Scientist: The target is a DinB family protein, with this sequence: MNNTLKAELWKQYGASLDMLENALVKCPDTLWDGEDKFWYNAYHCLFFTDYDLSTDPENFHPPEPYTMSEMDPSGIMPERTYSKEELISYLRHSREKARKLLARPIEELSIMRWNNQRRNYSMIEHLLHSMRHIQHHTGQLNMMLGRVDHDLPIWVSQTKIEL

The starting design is an 82-residue minibinder: MTPKERRQALIRRQVREVERQVRKAARELGPRVTLKDMIDFAKDVAMEGLHAGLTPDEYPQLKREAFKVVKREIRENERRHQ

Modelled complex:
Amino acid sequence: MNNTLKAELWKQYGASLDMLENALVKCPDTLWDGEDKFWYNAYHCLFFTDYDLSTDPENFHPPEPYTMSEMDPSGIMPERTYSKEELISYLRHSREKARKLLARPIEELSIMRWNNQRRNYSMIEHLLHSMRHIQHHTGQLNMMLGRVDHDLPIWVSQTKIEL
Amino acid sequence: MTPKERRQALIRRQVREVERQVRKAARELGPRVTLKDMIDFAKDVAMEGLHAGLTPDEYPQLKREAFKVVKREIRENERRHQ
Repeated sequence: MNNTLKAELWKQYGASLDMLENALVKCPDTLWDGEDKFWYNAYHCLFFTDYDLSTDPENFHPPEPYTMSEMDPSGIMPERTYSKEELISYLRHSREKARKLLARPIEELSIMRWNNQRRNYSMIEHLLHSMRHIQHHTGQLNMMLGRVDHDLPIWVSQTKIEL
Repeated sequence: MTPKERRQALIRRQVREVERQVRKAARELGPRVTLKDMIDFAKDVAMEGLHAGLTPDEYPQLKREAFKVVKREIRENERRHQ
């Protein structure tokens, strides 16, 4: 990891979050908790983004009001629907978490590993993997939006938010 | 095959993959494999399968079925090593 790669990774990871935010903002009220469960797709994405950005995934817990339902082996749903405002706030929490992670010295980032019971990735590979997950769910959300309105959210080539 | 039937087949396929990987892990780790170790492992395998064309509302079902397999395989592993 060098300073150029760090800046490029931030621009792209941040853009993936910006595109997710654009989808949340654009979602009409009738689609939010409709048959396709737009809110739950978004929440699932944000929960695991937050998990992916933890430096101690074994002890991960989301901030209030979220819970560990997504990791419950009984396969439960969250106890309630989360609002658009709540999930945009969660996205902003996750963006700041990503910014703080990538703001670390390159000497530290270059030797950091992200690992759990099955995966052991360099920070570069892990963040690329996490970004793919964000884009996957954002693609699903954009398809849901396209079925009700062909004025889709704007593509973001690079985040304008400073590291 | 309807979209719903296709998605149920994907769940069954992913559950069989969990079974295969848990059995492999149990043979390699032997009697020291714990339920916690296998829950974390099955969670990761199930998460890999979520993007195989399933809709998010099917994720709870995949998790439940995968964890049933984990519990069964741990009991079989314990019995095999008694």

How does it sit?

Colleague: Mainly on its second and third helices. The second runs past the target's Arg118, Phe48 and a histidine cluster, while the third meets the target's Tyr40, His44 and the loop from Pro73 to Met77. All structures and binding effects here are computed, and none has been tested experimentally.

Scientist: With that as the baseline, is the candidate carrying Lys36Glu and Asp44Tyr a worse binder?

Colleague: Yes, it is predicted to bind far worse. In the baseline, Lys36 forms a salt bridge with target Glu58, and Asp44 hydrogen-bonds to target Asn116 beside Arg118. The candidate has no reliable placement, so charge repulsion and crowding are only possible causes.

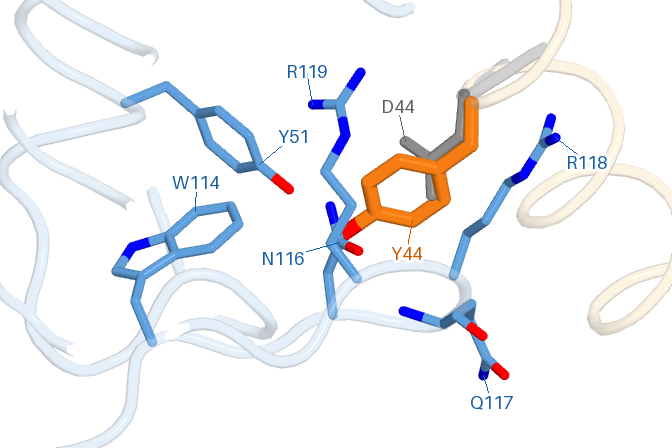
Asp44Tyr is laid onto the baseline pose near target Asn116 and Arg118, with the old side chain gray, the new one orange and target residues blue. Here and below, any dashes link polar atoms that lie close in one sampled model; some don't hold up in repeat predictions, and the text doesn't count them.

Scientist: Does Phe67Leu retain less affinity than the baseline?

Colleague: No, predicted affinity is about the same. Phe67 rests on target Pro73, whereas leucine meets Ser74. A backbone hydrogen bond to target Gln140 appears, perhaps offsetting contacts lost at Gln117 and Arg118. The baseline keeps Phe67.

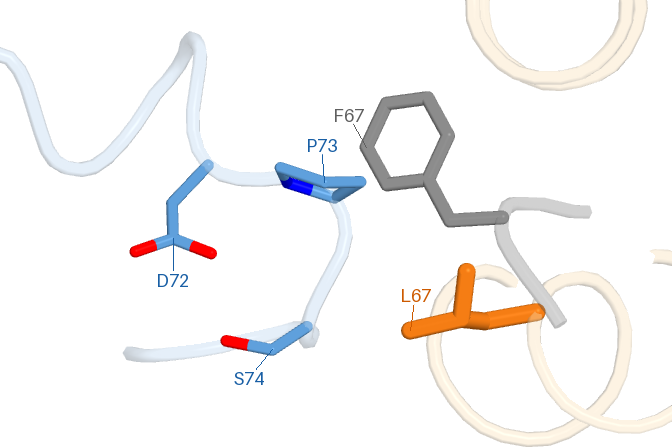
Phe67Leu is shown beside target Pro73 and Ser74.

Scientist: How would Phe41Met change engagement with the target?

Colleague: It weakens predicted engagement. The binder's ring lies against target Arg118, and flexible methionine may support that side chain less well, though its own position is uncertain.

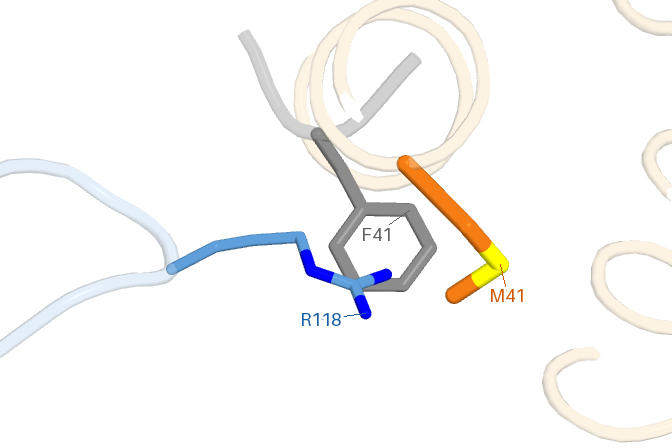
Phe41Met is shown beside target Arg118.

Scientist: Is binding stronger or weaker with Glu48Tyr and Pro56His?

Colleague: Much weaker, as modelled. Glu48 pairs with the charge of target Arg118, and Pro56 sits against target Tyr40 and Asn41. The new contacts are unresolved, but losing either the charge or the compact proline could matter.

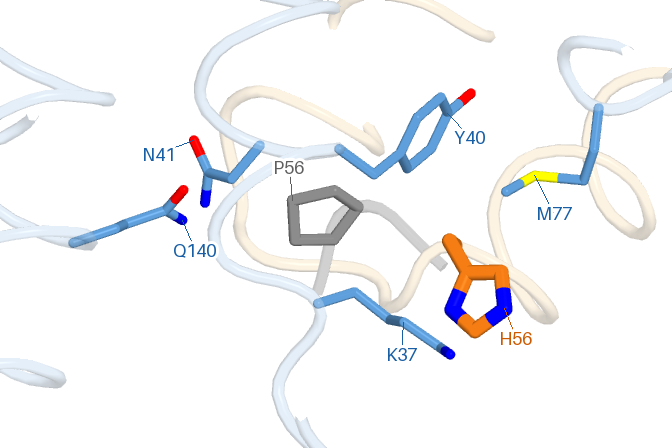
Pro56His is overlaid on the baseline pose near target Tyr40 and Asn41.

Scientist: Is Asp44Phe an upgrade or a downgrade?

Colleague: A large predicted downgrade, with no dependable bound arrangement. Phenylalanine cannot make aspartate's hydrogen bond to target Asn116, and it probably suits the charged surroundings of Arg118 poorly.

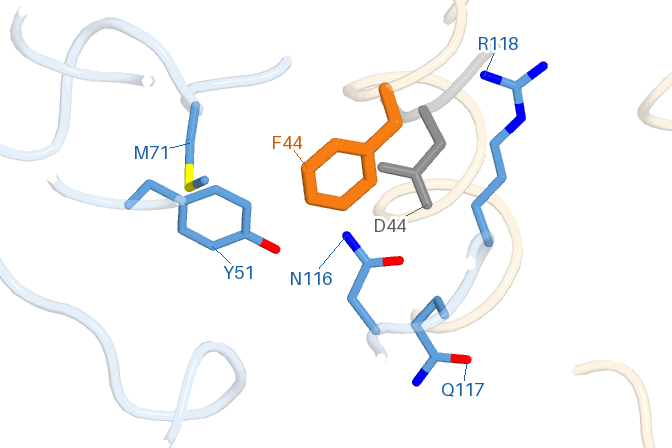
Asp44Phe is shown near target Asn116, Gln117 and Arg118.

Scientist: Would Met47Lys with Leu50Phe help or hurt?

Colleague: Hurt badly, by the predictions. Met47 nestles against target Phe48, while Leu50 only grazes target His44. Putting a charge into a hydrophobic contact may be costly, but the candidate's placement is unclear and the mutations come together.

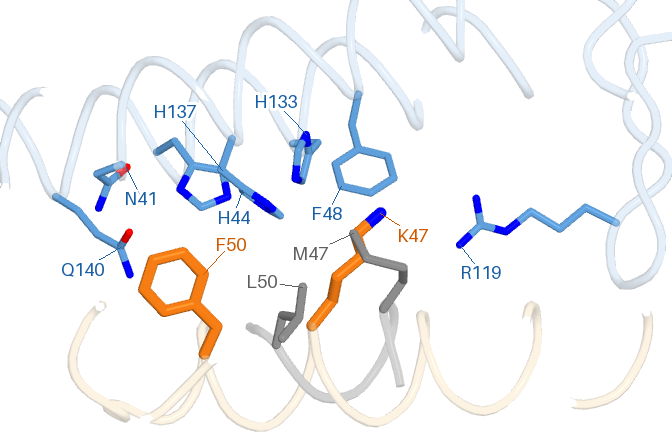
Met47Lys and Leu50Phe are shown near target His44 and Phe48.

Scientist: Is the binder worse after Tyr59Thr and Arg64Leu?

Colleague: Yes, it is expected to bind far worse. Tyr59 leans on target His44, and Arg64 touches target Ser74 and hydrogen-bonds to the Gly75 backbone. No trustworthy complex emerges, possibly because threonine has less reach and leucine's side chain cannot donate that bond.

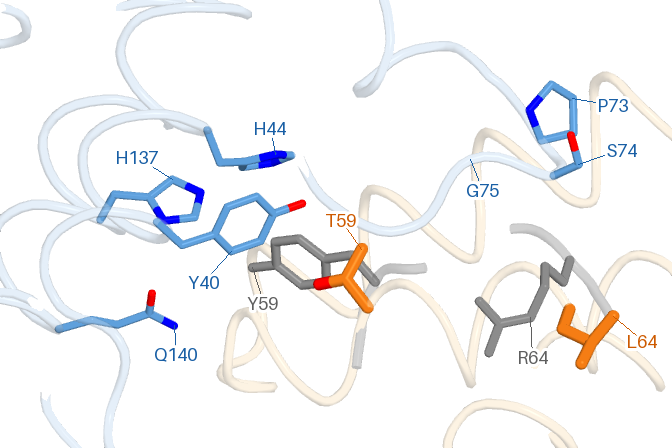
Tyr59Thr and Arg64Leu are shown with target His44, Ser74 and Gly75.

Scientist: Does the candidate with Phe41Ile and Met47Arg retain less affinity?

Colleague: Yes, far less is predicted. The original residues meet target Arg118 and Phe48, respectively, and their replacements cannot be located reliably. A charge at binder position 47 is again a suspect, though it isn't isolated.

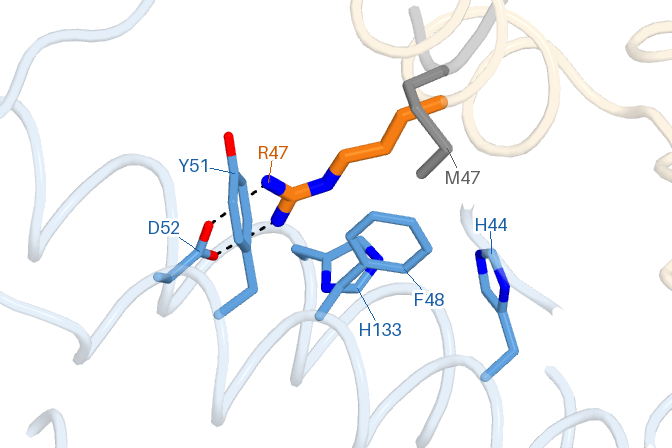
Met47Arg is shown near target His44 and Phe48.

Scientist: What would Gln21Trp with Asp44Asn do to engagement?

Colleague: Weaken it sharply, as computed. Gln21 hydrogen-bonds to target Arg118, and Asp44 to target Asn116. Added bulk or lost negative charge near that arginine could be responsible, but there is no settled structure to tell which.

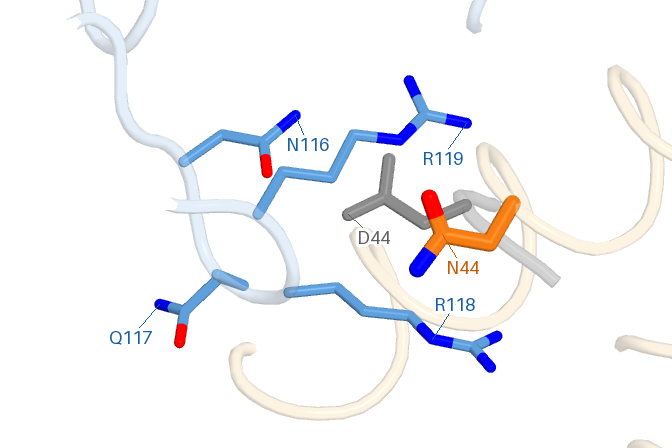
Asp44Asn is overlaid on the baseline pose near target Asn116 and Arg118.

Scientist: Stronger or weaker with Phe41Leu and Arg64Ile?

Colleague: Predicted binding is far weaker. The binder gives up both the ring against target Arg118 and the side chain bonding to the target's Gly75 backbone. Either loss could count, and the replacements' contacts are unknown.

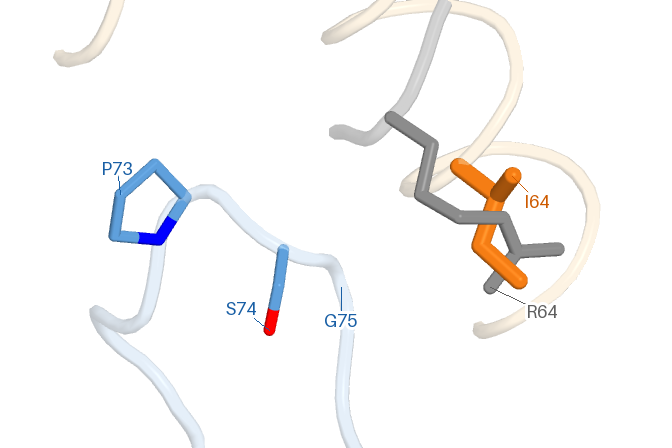
Arg64Ile is shown beside target Ser74 and Gly75.

Scientist: Are Met47Val and His51Tyr together an upgrade or a downgrade?

Colleague: A steep downgrade in predicted binding. His51 lies among target His133, His136 and His137, hydrogen-bonding to the first and last. Tyrosine may not fit there, and valine may fall short of target Phe48, though neither can be placed with confidence.

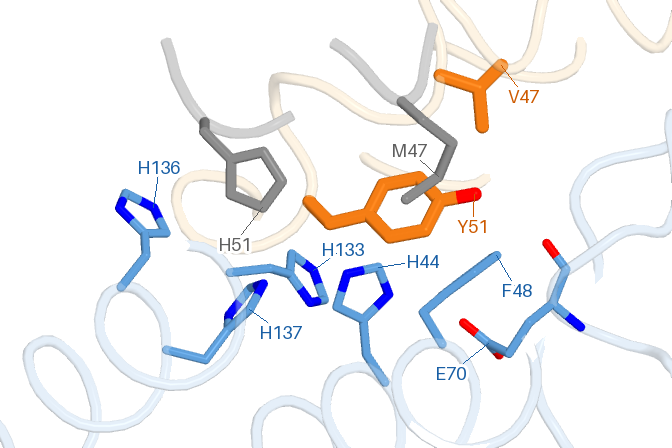
His51Tyr and Met47Val are overlaid on the baseline pose near target Phe48, His133 and His137.

Scientist: Would Met47Leu alone help or hurt?

Colleague: It is predicted to hurt greatly, leaving the docking uncertain. Leucine is hydrophobic too, which suggests the contact with target Phe48 depends on methionine's longer, unbranched shape.

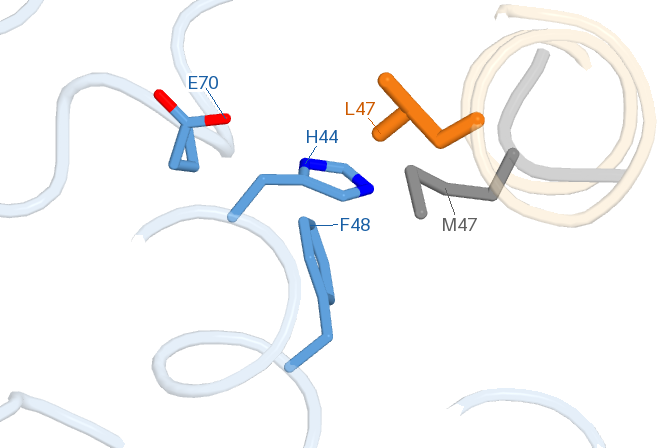
Met47Leu is shown near target His44, Phe48 and Glu70.

Scientist: Does Arg64Lys make a worse binder?

Colleague: Yes, a far worse one in the predictions, with no clear binding mode. Lysine keeps the charge, so arginine's reach and hydrogen-bonding geometry at target Ser74 and Gly75 may be what matters.

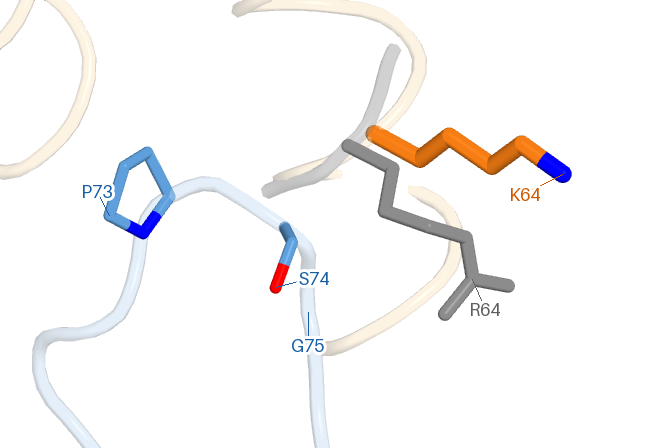
Arg64Lys is shown beside target Pro73, Ser74 and Gly75.

Scientist: Is less affinity retained with Asp40Ala and Asp44Glu?

Colleague: Yes, computed affinity drops. Asp40 touches target Gln117, and Asp44 bonds to target Asn116. Glutamate preserves the charge but may be too long for that bond. The new arrangement is doubtful, so neither mutation can be singled out.

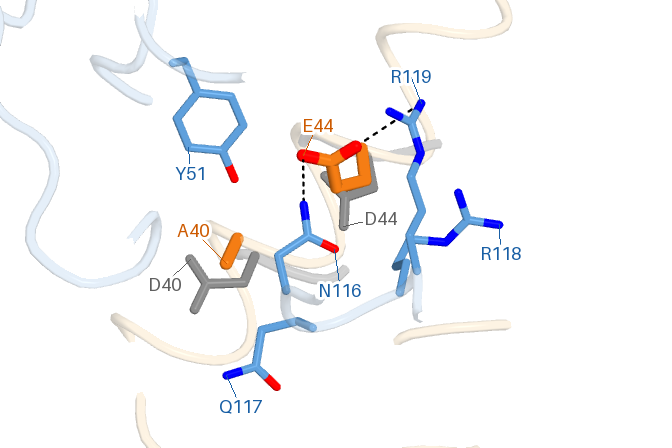
Asp44Glu and Asp40Ala are shown near target Asn116, Gln117 and Arg118.

Scientist: How would Lys43Arg with Pro60Gln change engagement?

Colleague: They greatly strengthen predicted engagement, and this candidate becomes the baseline. Arg43 keeps lysine's contact with target Met71 and adds a hydrogen bond to its backbone. Gln60 keeps proline's contacts with target Gly75 and Met77, and also hydrogen-bonds to Tyr40 and the Ile76 backbone. Exposed loop backbone plausibly suits these polar side chains, though the credit can't be divided.

The binder also shifts. Its Ile39 reaches target Pro73, Asp40 moves from target Gln117 to Arg118, and Asp44 trades packing against target Arg118 for a salt bridge with Arg119. Binder Gln21 loses its hydrogen bond.

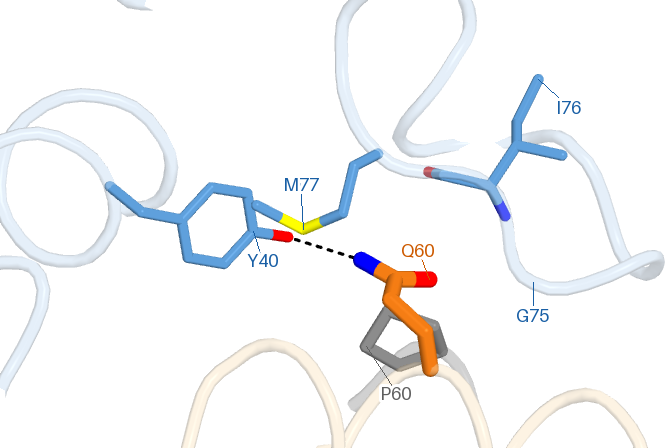
Pro60Gln is shown with target Tyr40, Gly75, Ile76 and Met77.

Scientist: On that baseline, is binding stronger or weaker with Asp40Ala?

Colleague: Stronger, as modelled, and the mutation is carried forward. Aspartate touches target Arg118, whereas alanine fits against both Gln117 and Arg118. Binder Asp37 also gains a hydrogen bond to target Gln117, perhaps because its smaller neighbour makes room. That casts suspicion on Asp44Glu in the earlier pair, although the baseline differs.

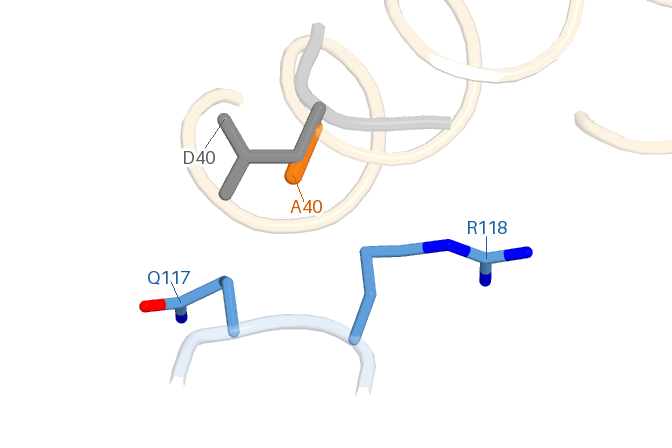
Asp40Ala is shown beside target Gln117 and Arg118.

Scientist: Is adding Phe41Ile and Leu50Phe an upgrade or a downgrade?

Colleague: A predicted upgrade, and both are kept. Ile41 preserves the contact with target Arg118. Leu50 in this baseline meets target His44 and His137, and Phe50 extends that to Tyr40 and Asn41. The broader coverage may outweigh losing this position's backbone bond to target Gln140 and binder Arg64's contact with target Ser74, but neither mutation is tried alone. Both appear in earlier losing candidates, on the starting design and alongside a charge at binder position 47.

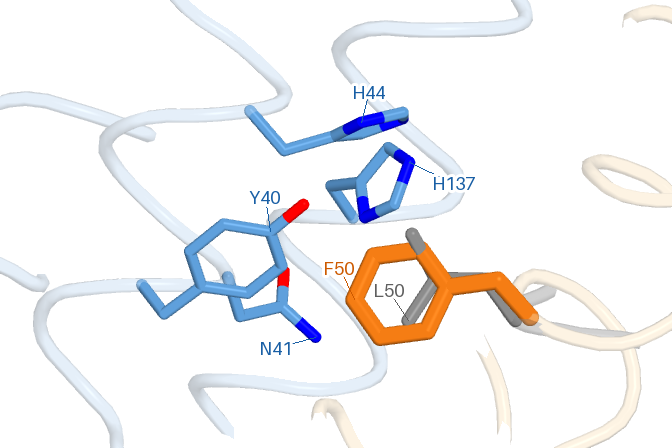
Leu50Phe is shown with target Tyr40, Asn41, His44 and His137.

Scientist: Which design comes out best overall?

Colleague: The one carrying Asp40Ala, Phe41Ile, Lys43Arg, Leu50Phe and Pro60Gln. It has a confidently modelled interface and is predicted to bind far better than the start: MTPKERRQALIRRQVREVERQVRKAARELGPRVTLKDMIAIARDVAMEGFHAGLTPDEYQQLKREAFKVVKREIRENERRHQ

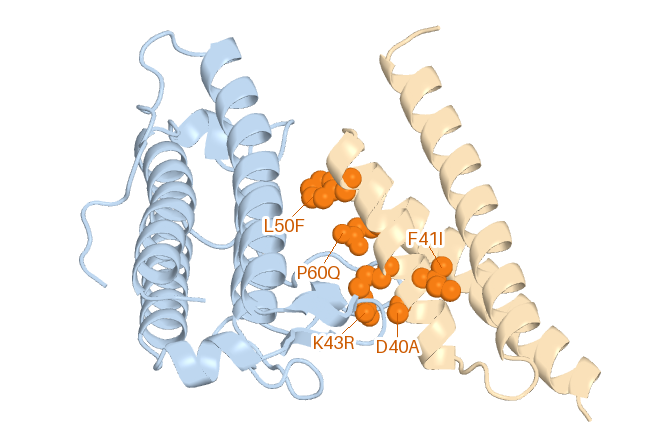
The final complex shows the target in pale blue and the binder in pale orange, with side chains that differ from the start as orange spheres.

Scientist: So what does this target want from a binder?

Colleague: Along the target's stretch from Met71 to Met77, the predictions favor long side chains that hydrogen-bond to backbone: binder Arg43, Gln60 and Arg64. Around target His44, Phe48 and the histidine cluster, they favor the binder's flexible Met47, aromatic Phe50 and Tyr59, and hydrogen-bonding His51. At target Arg118 and Arg119, they favor the binder's short, acidic Asp44, flanked by small Ala40 and hydrophobic Ile41, with Lys36 pairing with target Glu58. Several of these preferences rest only on paired mutations.

The predictions argue against an aromatic ring at binder position 44, and against charge or branching at 47. They also warn against assuming similar residues are interchangeable, since even Met47Leu and Arg64Lys sharply reduce the starting design's expected binding.